Edits to a minibinder against the putative acyl-CoA thioesterase YneP

The target was the putative acyl-CoA thioesterase YneP from Bacillota.

Target sequence: MHVSKKEIEVRYAETDQMGIVYHANYLVWMEVGRTALIKDLGFLYSDMEKKGVLSPVVDINISYKKPLHYGETAVVHTWIEDYNGFKTVYGYHIYNPAGELSIKATSSHICVDKESFKPIQFRKAFPDWHTAYEKAKK

Starting binder sequence: RSAEEAFADLLLSSDADPNDPAEMIAFFEKLLKALDENPYPENVAKDLKKRFKYNLGEYKKRLAAQ

This is the structural model for those sequences.
Amino acid sequence: MHVSKKEIEVRYAETDQMGIVYHANYLVWMEVGRTALIKDLGFLYSDMEKKGVLSPVVDINISYKKPLHYGETAVVHTWIEDYNGFKTVYGYHIYNPAGELSIKATSSHICVDKESFKPIQFRKAFPDWHTAYEKAKK
Amino acid sequence: RSAEEAFADLLLSSDADPNDPAEMIAFFEKLLKALDENPYPENVAKDLKKRFKYNLGEYKKRLAAQ
């Protein structure tokens, strides 16, 4: 299993008046984590879009364990929890500076044709990317 | 069944024919309705709505050209 690790410094704009990270900003950090994971494997989402394919999110589950505060550096761990050639499930752990789990999450994505929004056969469209996901998954 | 699971089912189970503009219009209207009924993050929903509205418009042009 390949695990991508990305440090993120909490920004003032990402926090409420108490300095606590707004929950919606964790979705952005999850995207940063997915982008880093895909890049580790040698691929870019922009290359998929150039070929007329999108990967919309179809499910998100987030468990909020401990808050993160302005000025802290968080570590986002991202991996492929499951992959079947049509649907990818990403797993996420976000840790605080003390190494404690702040966020545990999953997100599910389906690759679709940009014009028709019908699911595509990822193995046929992106064979090297498919092989990398099969090797990297949990 | 969660709202996100219903959206995934619309994508995976659609039998709309891409060569039939009326079927594709109905399909994108269902997708737009599903986004309005589901508690997606606003920025994610906004991007998807923009794409669905663009595609809906393109199929409406194809239908009018028949």

All structures and binding outcomes described here were predicted by computation, and none was measured.

The first design carried L11->V in the binder's first helix, and predicted affinity decreased sharply. L11 had rested against target F117, whereas the valine variant could not be placed on the target with confidence. Valine is shorter and branches closer to the backbone, so it may have covered the aromatic ring too poorly in these surroundings. The starting sequence remained the template, the best design so far and the basis for the next edit.

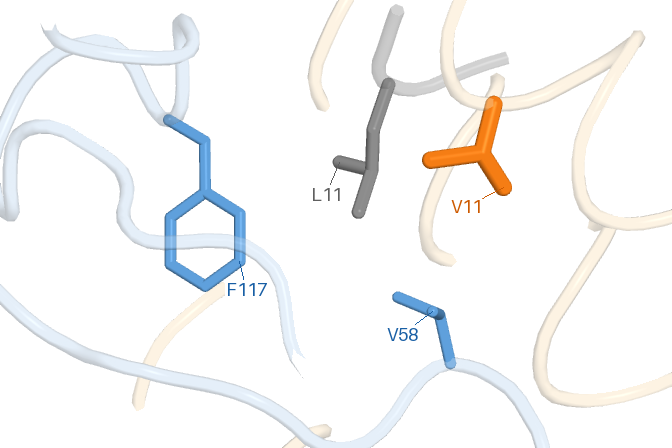
L11->V laid onto the template's pose, with the old side chain in gray, the new one in orange, and target V58 and F117 in blue. Only one of the repeated predictions is pictured each time, with dashes for its possible hydrogen bonds; some don't hold up in repeat predictions, and the text doesn't count them.

R51->T, in the third helix, was predicted to be severely damaging. The arginine had formed a salt bridge with target E49 and lain against target L54, and without it no reliable complex emerged. A small, neutral threonine offers neither the charge nor the long aliphatic stem, and it is also less suited to a helix. Any of these could have mattered.

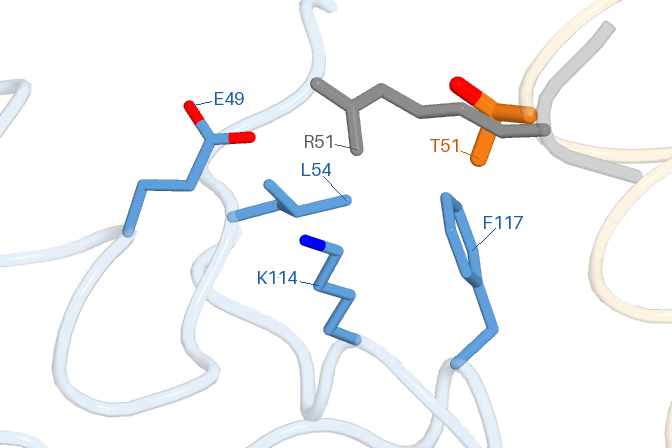
R51->T superimposed on the template's pose, with target E49, L54, K114 and F117.

The next design combined F28->Y in the second helix with Y59->R and R62->K in the third, and predicted affinity fell steeply. In the template, binder F28 had packed against target F117, binder Y59 had grazed target E115 and S116, and binder R62 had paired with the charge of target E115. The variant had no dependable binding mode, and the loss could not be assigned to any one edit from this design alone.

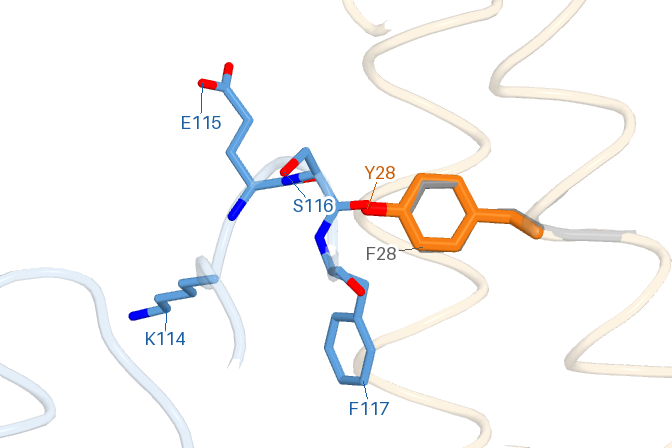
F28->Y from the combined design, overlaid on the template's pose beside target K114, E115, S116 and F117.

F28->Y was then made by itself and was predicted to be highly damaging. Where phenylalanine had met target F117, a single added hydroxyl was enough to leave the binder's placement uncertain. The ring probably occupied a snug, nonpolar space with no room or partner for that group. This edit could have accounted for the previous result, although that did not show the other two to be harmless.

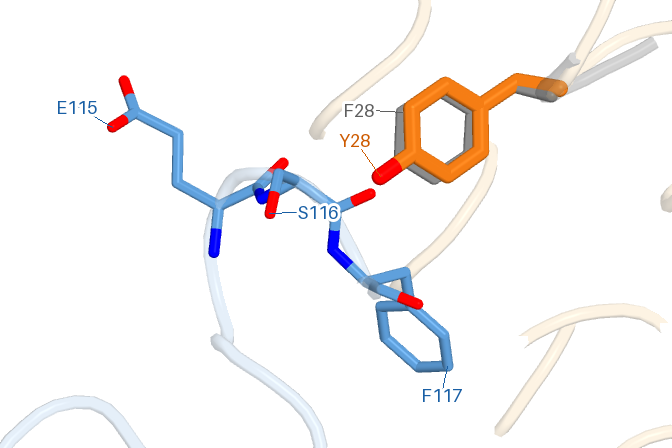
F28->Y alone, laid onto the template's pose with target E115, S116 and F117.

E4->A and S13->N, both in the first helix, were together predicted to be advantageous. Binder E4 had lain against target V58 and D59, bringing two negative charges close together. Alanine kept the contact with D59 without the charge, while binder position 13 made no consistent target contact as either serine or asparagine. Relief of an uncompensated repulsion was a plausible explanation, but the edits were not separated. Both were carried into the new template.

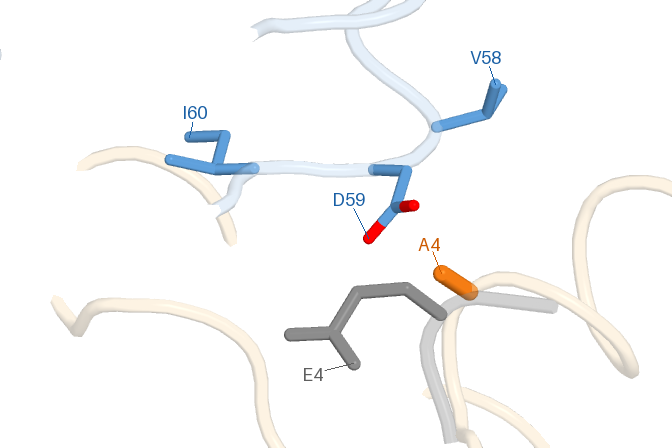
E4->A beside target V58, D59 and I60.

With R62->M in the third helix, predicted affinity decreased greatly. Methionine is long and flexible but cannot replace the salt bridge that arginine had made with target E115, and the variant found no convincing position on the target. That charge pair seemed to help secure this end of the helix.

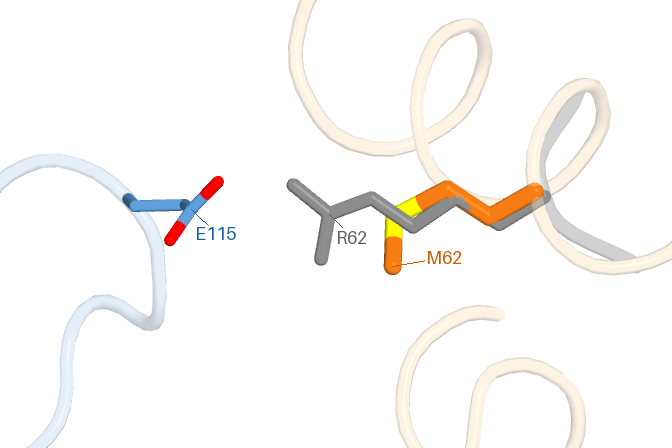
R62->M placed on the template's pose next to target E115.

M24->Q, in the second helix, was predicted to be very damaging. The methionine had leaned on target S116, and the glutamine variant gave no trustworthy complex. Since the two side chains are similar in length, the likelier cause was the exchange of a nonpolar thioether for an amide, which is costly to shield from water unless it finds hydrogen-bond partners.

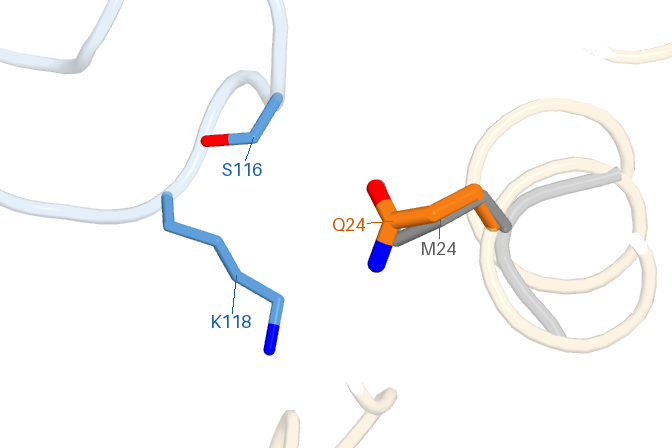
M24->Q overlaid on the template's pose, with target S116 and K118.

A16->W, in the loop after the first helix, brought a large decrease in predicted affinity. A16 had made a backbone hydrogen bond to target K118, and with tryptophan the docking became uncertain. Such a bond does not require a particular side chain, so the bulky indole may have crowded the target or changed the shape of the loop that presented it.

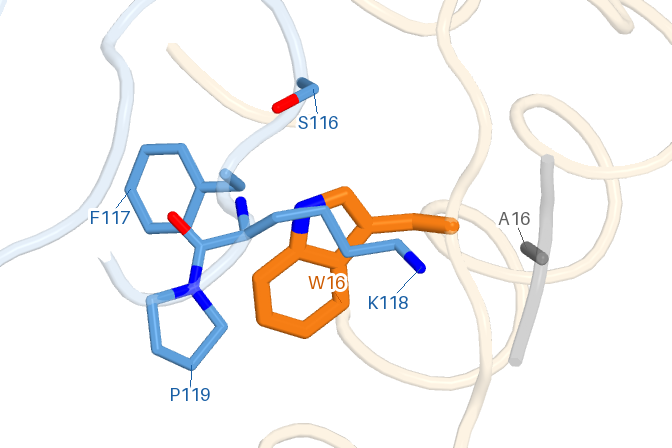
A16->W laid onto the template's pose near target S116, F117, K118 and P119.

The following design brought together A4->E and A8->I in the first helix and F27->Y in the second, and predicted affinity increased. The restored glutamate again lay against target V58 and close to the like charge of D59, but now also formed a salt bridge with target K87, which may have offset the repulsion. Binder position 8 exchanged its contact with target V58 for one with I110. Binder F27 had simply packed against target F117, whereas tyrosine hydrogen-bonded to the F117 backbone and packed against both F117 and K118.

The interface also shifted elsewhere. Binder L11 gained a contact with target P119, binder F28 with target S116, and binder N43 with target L27. Meanwhile, binder L12 left target I110, binder P41 left target L27, and binder Y40 lost its hydrogen bond to the backbone of target V58. Each edit offered a reasonable source of the gain, and none could be credited alone. All three entered the template.

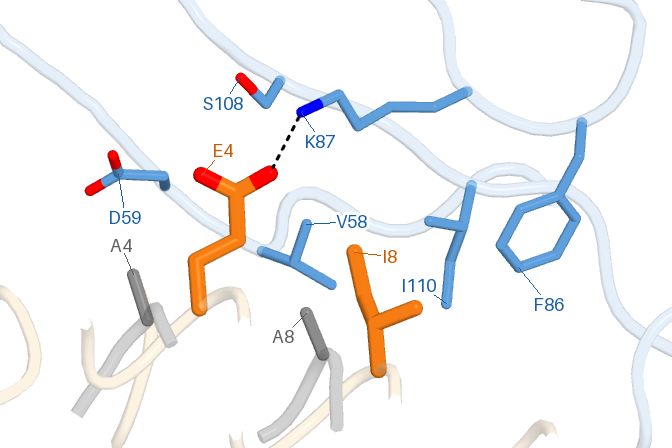
A4->E and A8->I with target V58, D59, F86, K87, S108 and I110.

Y27->W was predicted to be strongly damaging. The tryptophan made a hydrogen bond to the backbone of target S116, but gave up tyrosine's bond to the backbone of target F117 and its packing against F117 and K118. An aromatic hydrogen-bond donor was apparently not sufficient here, and the shape of the ring and the position of its donor probably mattered too.

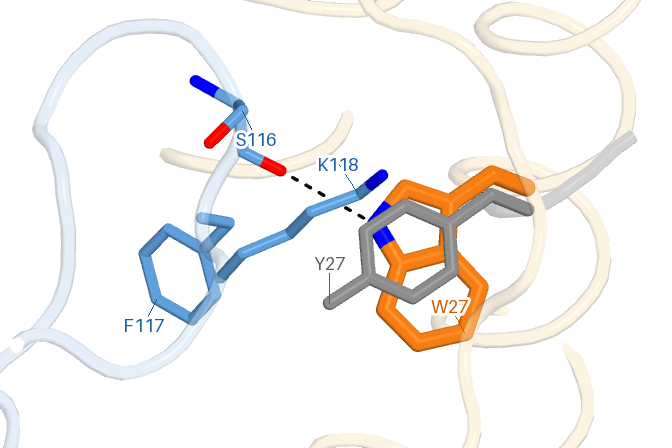
Y27->W alongside target S116, F117 and K118.

Y27->I, Y40->W and R51->Y were made together, and predicted affinity dropped a long way. Binder Y27 had supplied the backbone hydrogen bond and packing at target F117. By this stage binder Y40, in the loop before the third helix, only brushed target V58, and binder R51 only brushed target L54 and F117. The variant could not be docked reliably. Losing the Y27 interactions was a natural suspect, but either new aromatic ring might also have interfered.

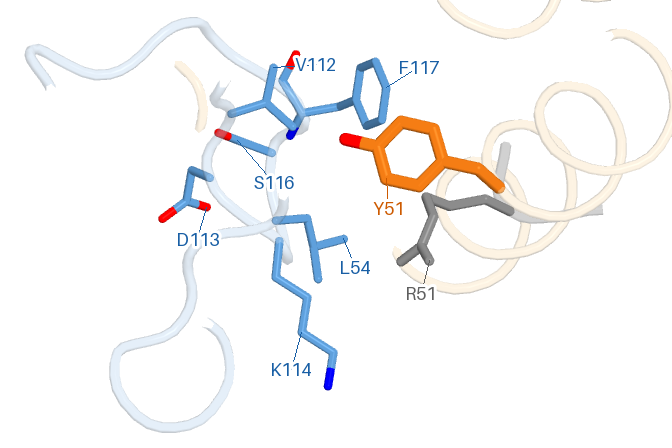
R51->Y from the combined design, superimposed on the template's pose with target L54, V112, D113, K114, S116 and F117.

L12->K, in the first helix, was predicted to be tolerated, with affinity essentially unchanged. Leucine had touched target P119, while lysine lay against target F86, and binder E4 lost its packing against target D59. Lysine's methylene chain may have supplied comparable nonpolar contact while its charge stayed in water. With no clear gain, the template kept leucine.

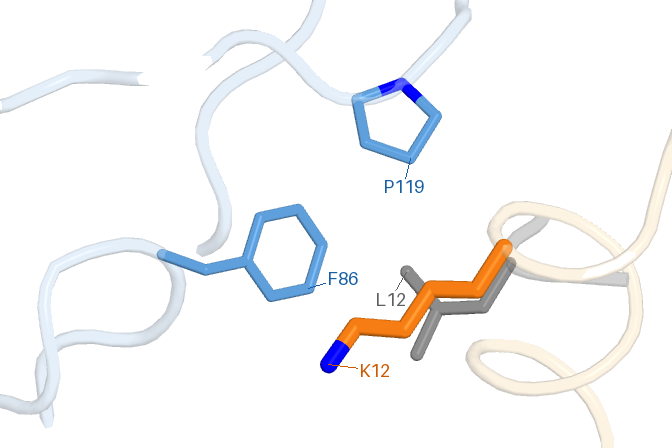
L12->K with target F86 and P119.

Predicted affinity increased with the loop edit Y40->M. The tyrosine had been making only glancing contact with target V58, and methionine settled against it. A flexible, unbranched side chain could presumably adapt to this small hydrophobic surface more readily than a rigid ring. M40 became part of the template.

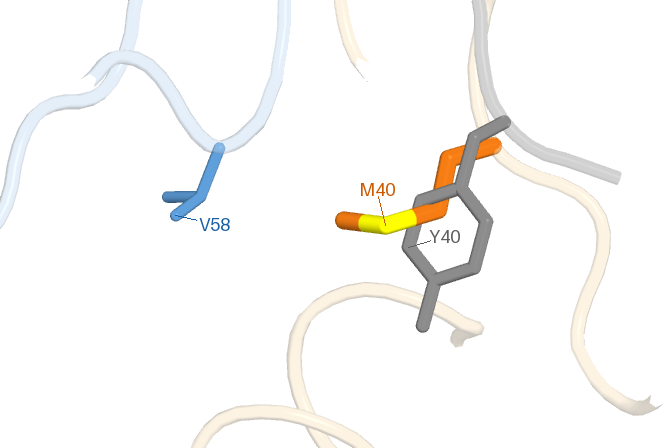
Y40->M next to target V58.

M40->I, at the same position, was predicted to be damaging. Contact with target V58 became marginal again, much as it had been with tyrosine. Isoleucine is amply hydrophobic but shorter and branched, which supported the idea that reach and flexibility were what suited methionine to this spot.

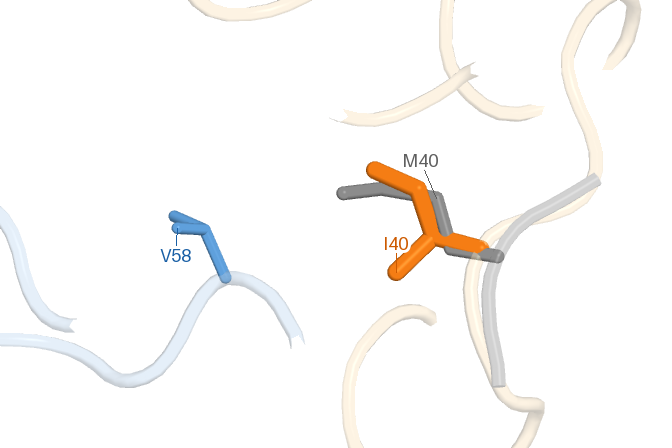
M40->I next to target V58.

F28->Y was tried on the updated template, and predicted affinity again decreased sharply. Binder F28 now packed against both S116 and F117 of the target, and the tyrosine variant once more lacked a well-defined placement. The contrast with binder position 27 was instructive: tyrosine there had found a backbone partner, whereas one residue along it apparently could not be accommodated.

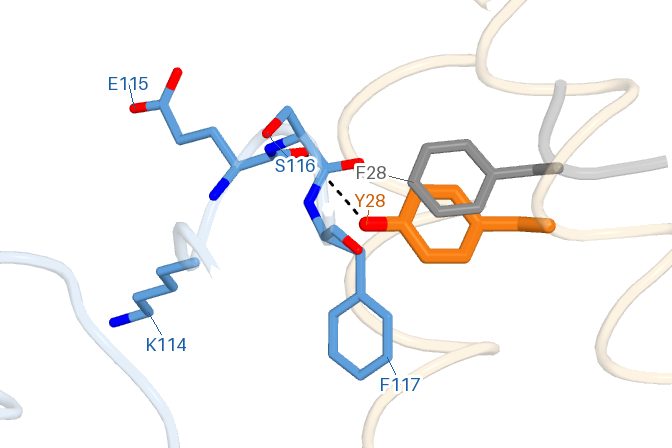
F28->Y with target K114, E115, S116 and F117.

A design with I8->V in the first helix, D15->N in the following loop and V44->T in the third helix was predicted to be damaging. Binder I8 had packed against target I110, but valine only skimmed I110 and F86. Binder position 15 stayed at the fringe of target K118. Binder V44 had lain across target V57, V58, D59 and I60, and the similarly shaped but more polar threonine retained only V58. Thinner hydrophobic packing at positions 8 and 44 was a likely cause, though the individual contributions were not resolved.

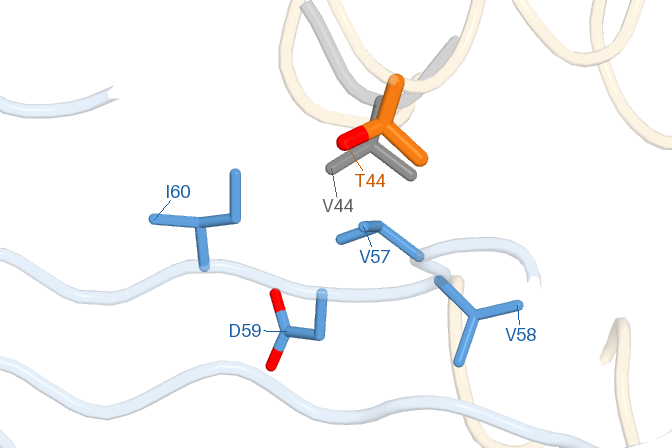
V44->T from the combined design, with target V57, V58, D59 and I60.

L11->V was made on the current template and was predicted to be advantageous. Valine touched target F117 and P119, just as leucine had. Nearby, binder S14 recovered a backbone hydrogen bond to target K118, and binder Y27 regained packing against target F117. The same edit had been severely damaging in the prediction for the starting sequence. Perhaps, with I8 and Y27 now supporting this region, a smaller residue let its neighbours settle closer, but the contacts did not establish which intervening change caused the reversal. V11 was carried forward.

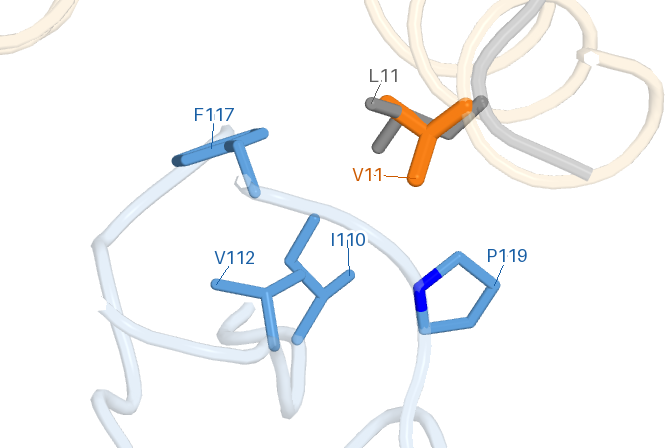
L11->V among target I110, V112, F117 and P119.

M24->Q was also revisited on this template, and predicted affinity decreased steeply. Methionine had still been resting on target S116, and glutamine again left the binder without a credible docked arrangement. The preference for the nonpolar side chain thus held in both backgrounds, and M24 stayed.

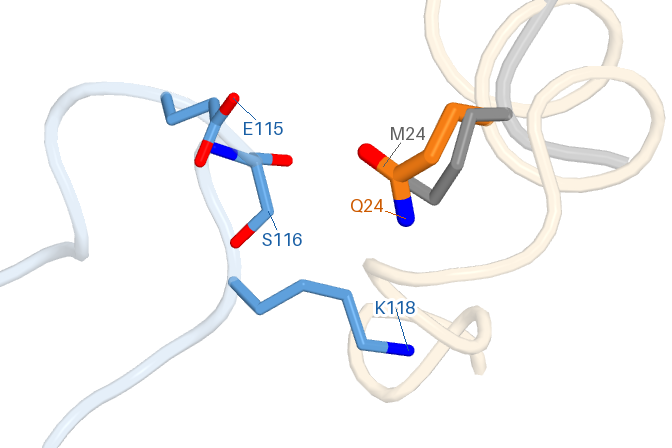
M24->Q laid onto the template's pose with target E115, S116 and K118.

The best design overall carried A8->I, L11->V, S13->N, F27->Y and Y40->M, with position 4 back at its original glutamate. Its predicted binding was far better than that of the starting design, and its interface was modelled with confidence.

Final binder sequence: RSAEEAFIDLVLNSDADPNDPAEMIAYFEKLLKALDENPMPENVAKDLKKRFKYNLGEYKKRLAAQ

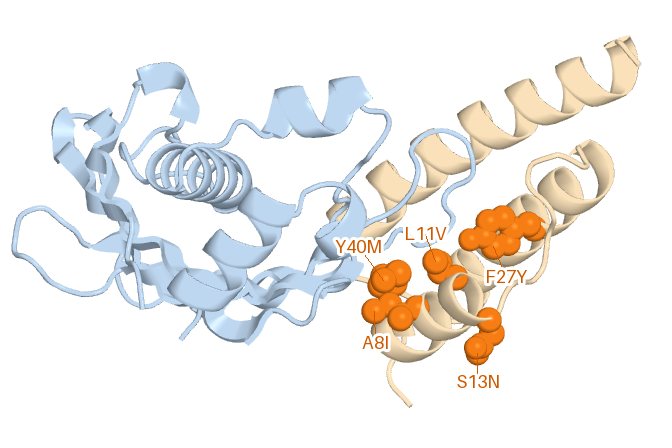
The whole final complex, with the target in pale blue, the binder in pale orange and the side chains that differ from the start as orange spheres.

Taken together, the predictions favored a binder that enclosed the target loop from E115 to P119, above all F117. Binder F7, V11, Y27, F28, L48, R51 and F52 all packed against that residue, giving it largely aromatic and aliphatic surroundings. Polar interactions lined this patch: binder Y27 bonded to the backbone of target F117, binder S14 and A16 made backbone hydrogen bonds to target K118, and binder R62 paired with target E115. At a second patch, around target V58 and I110, the favored designs had a flexible methionine at binder position 40, valine at 44 and isoleucine at 8, although the last two were only varied alongside other edits. Glutamate at binder position 4 appeared acceptable near target D59 when it also reached target K87.

The predictions argued against adding polarity at binder M24 or F28, putting a bulky ring at A16, exchanging Y27 for tryptophan, using a branched isoleucine at 40, or replacing R51 or R62 with the neutral residues tried. Binder position 12 was more forgiving and accepted lysine. At position 11 the preferred size depended on the rest of the binder, with leucine favored in the starting design and valine once the surrounding interface had changed.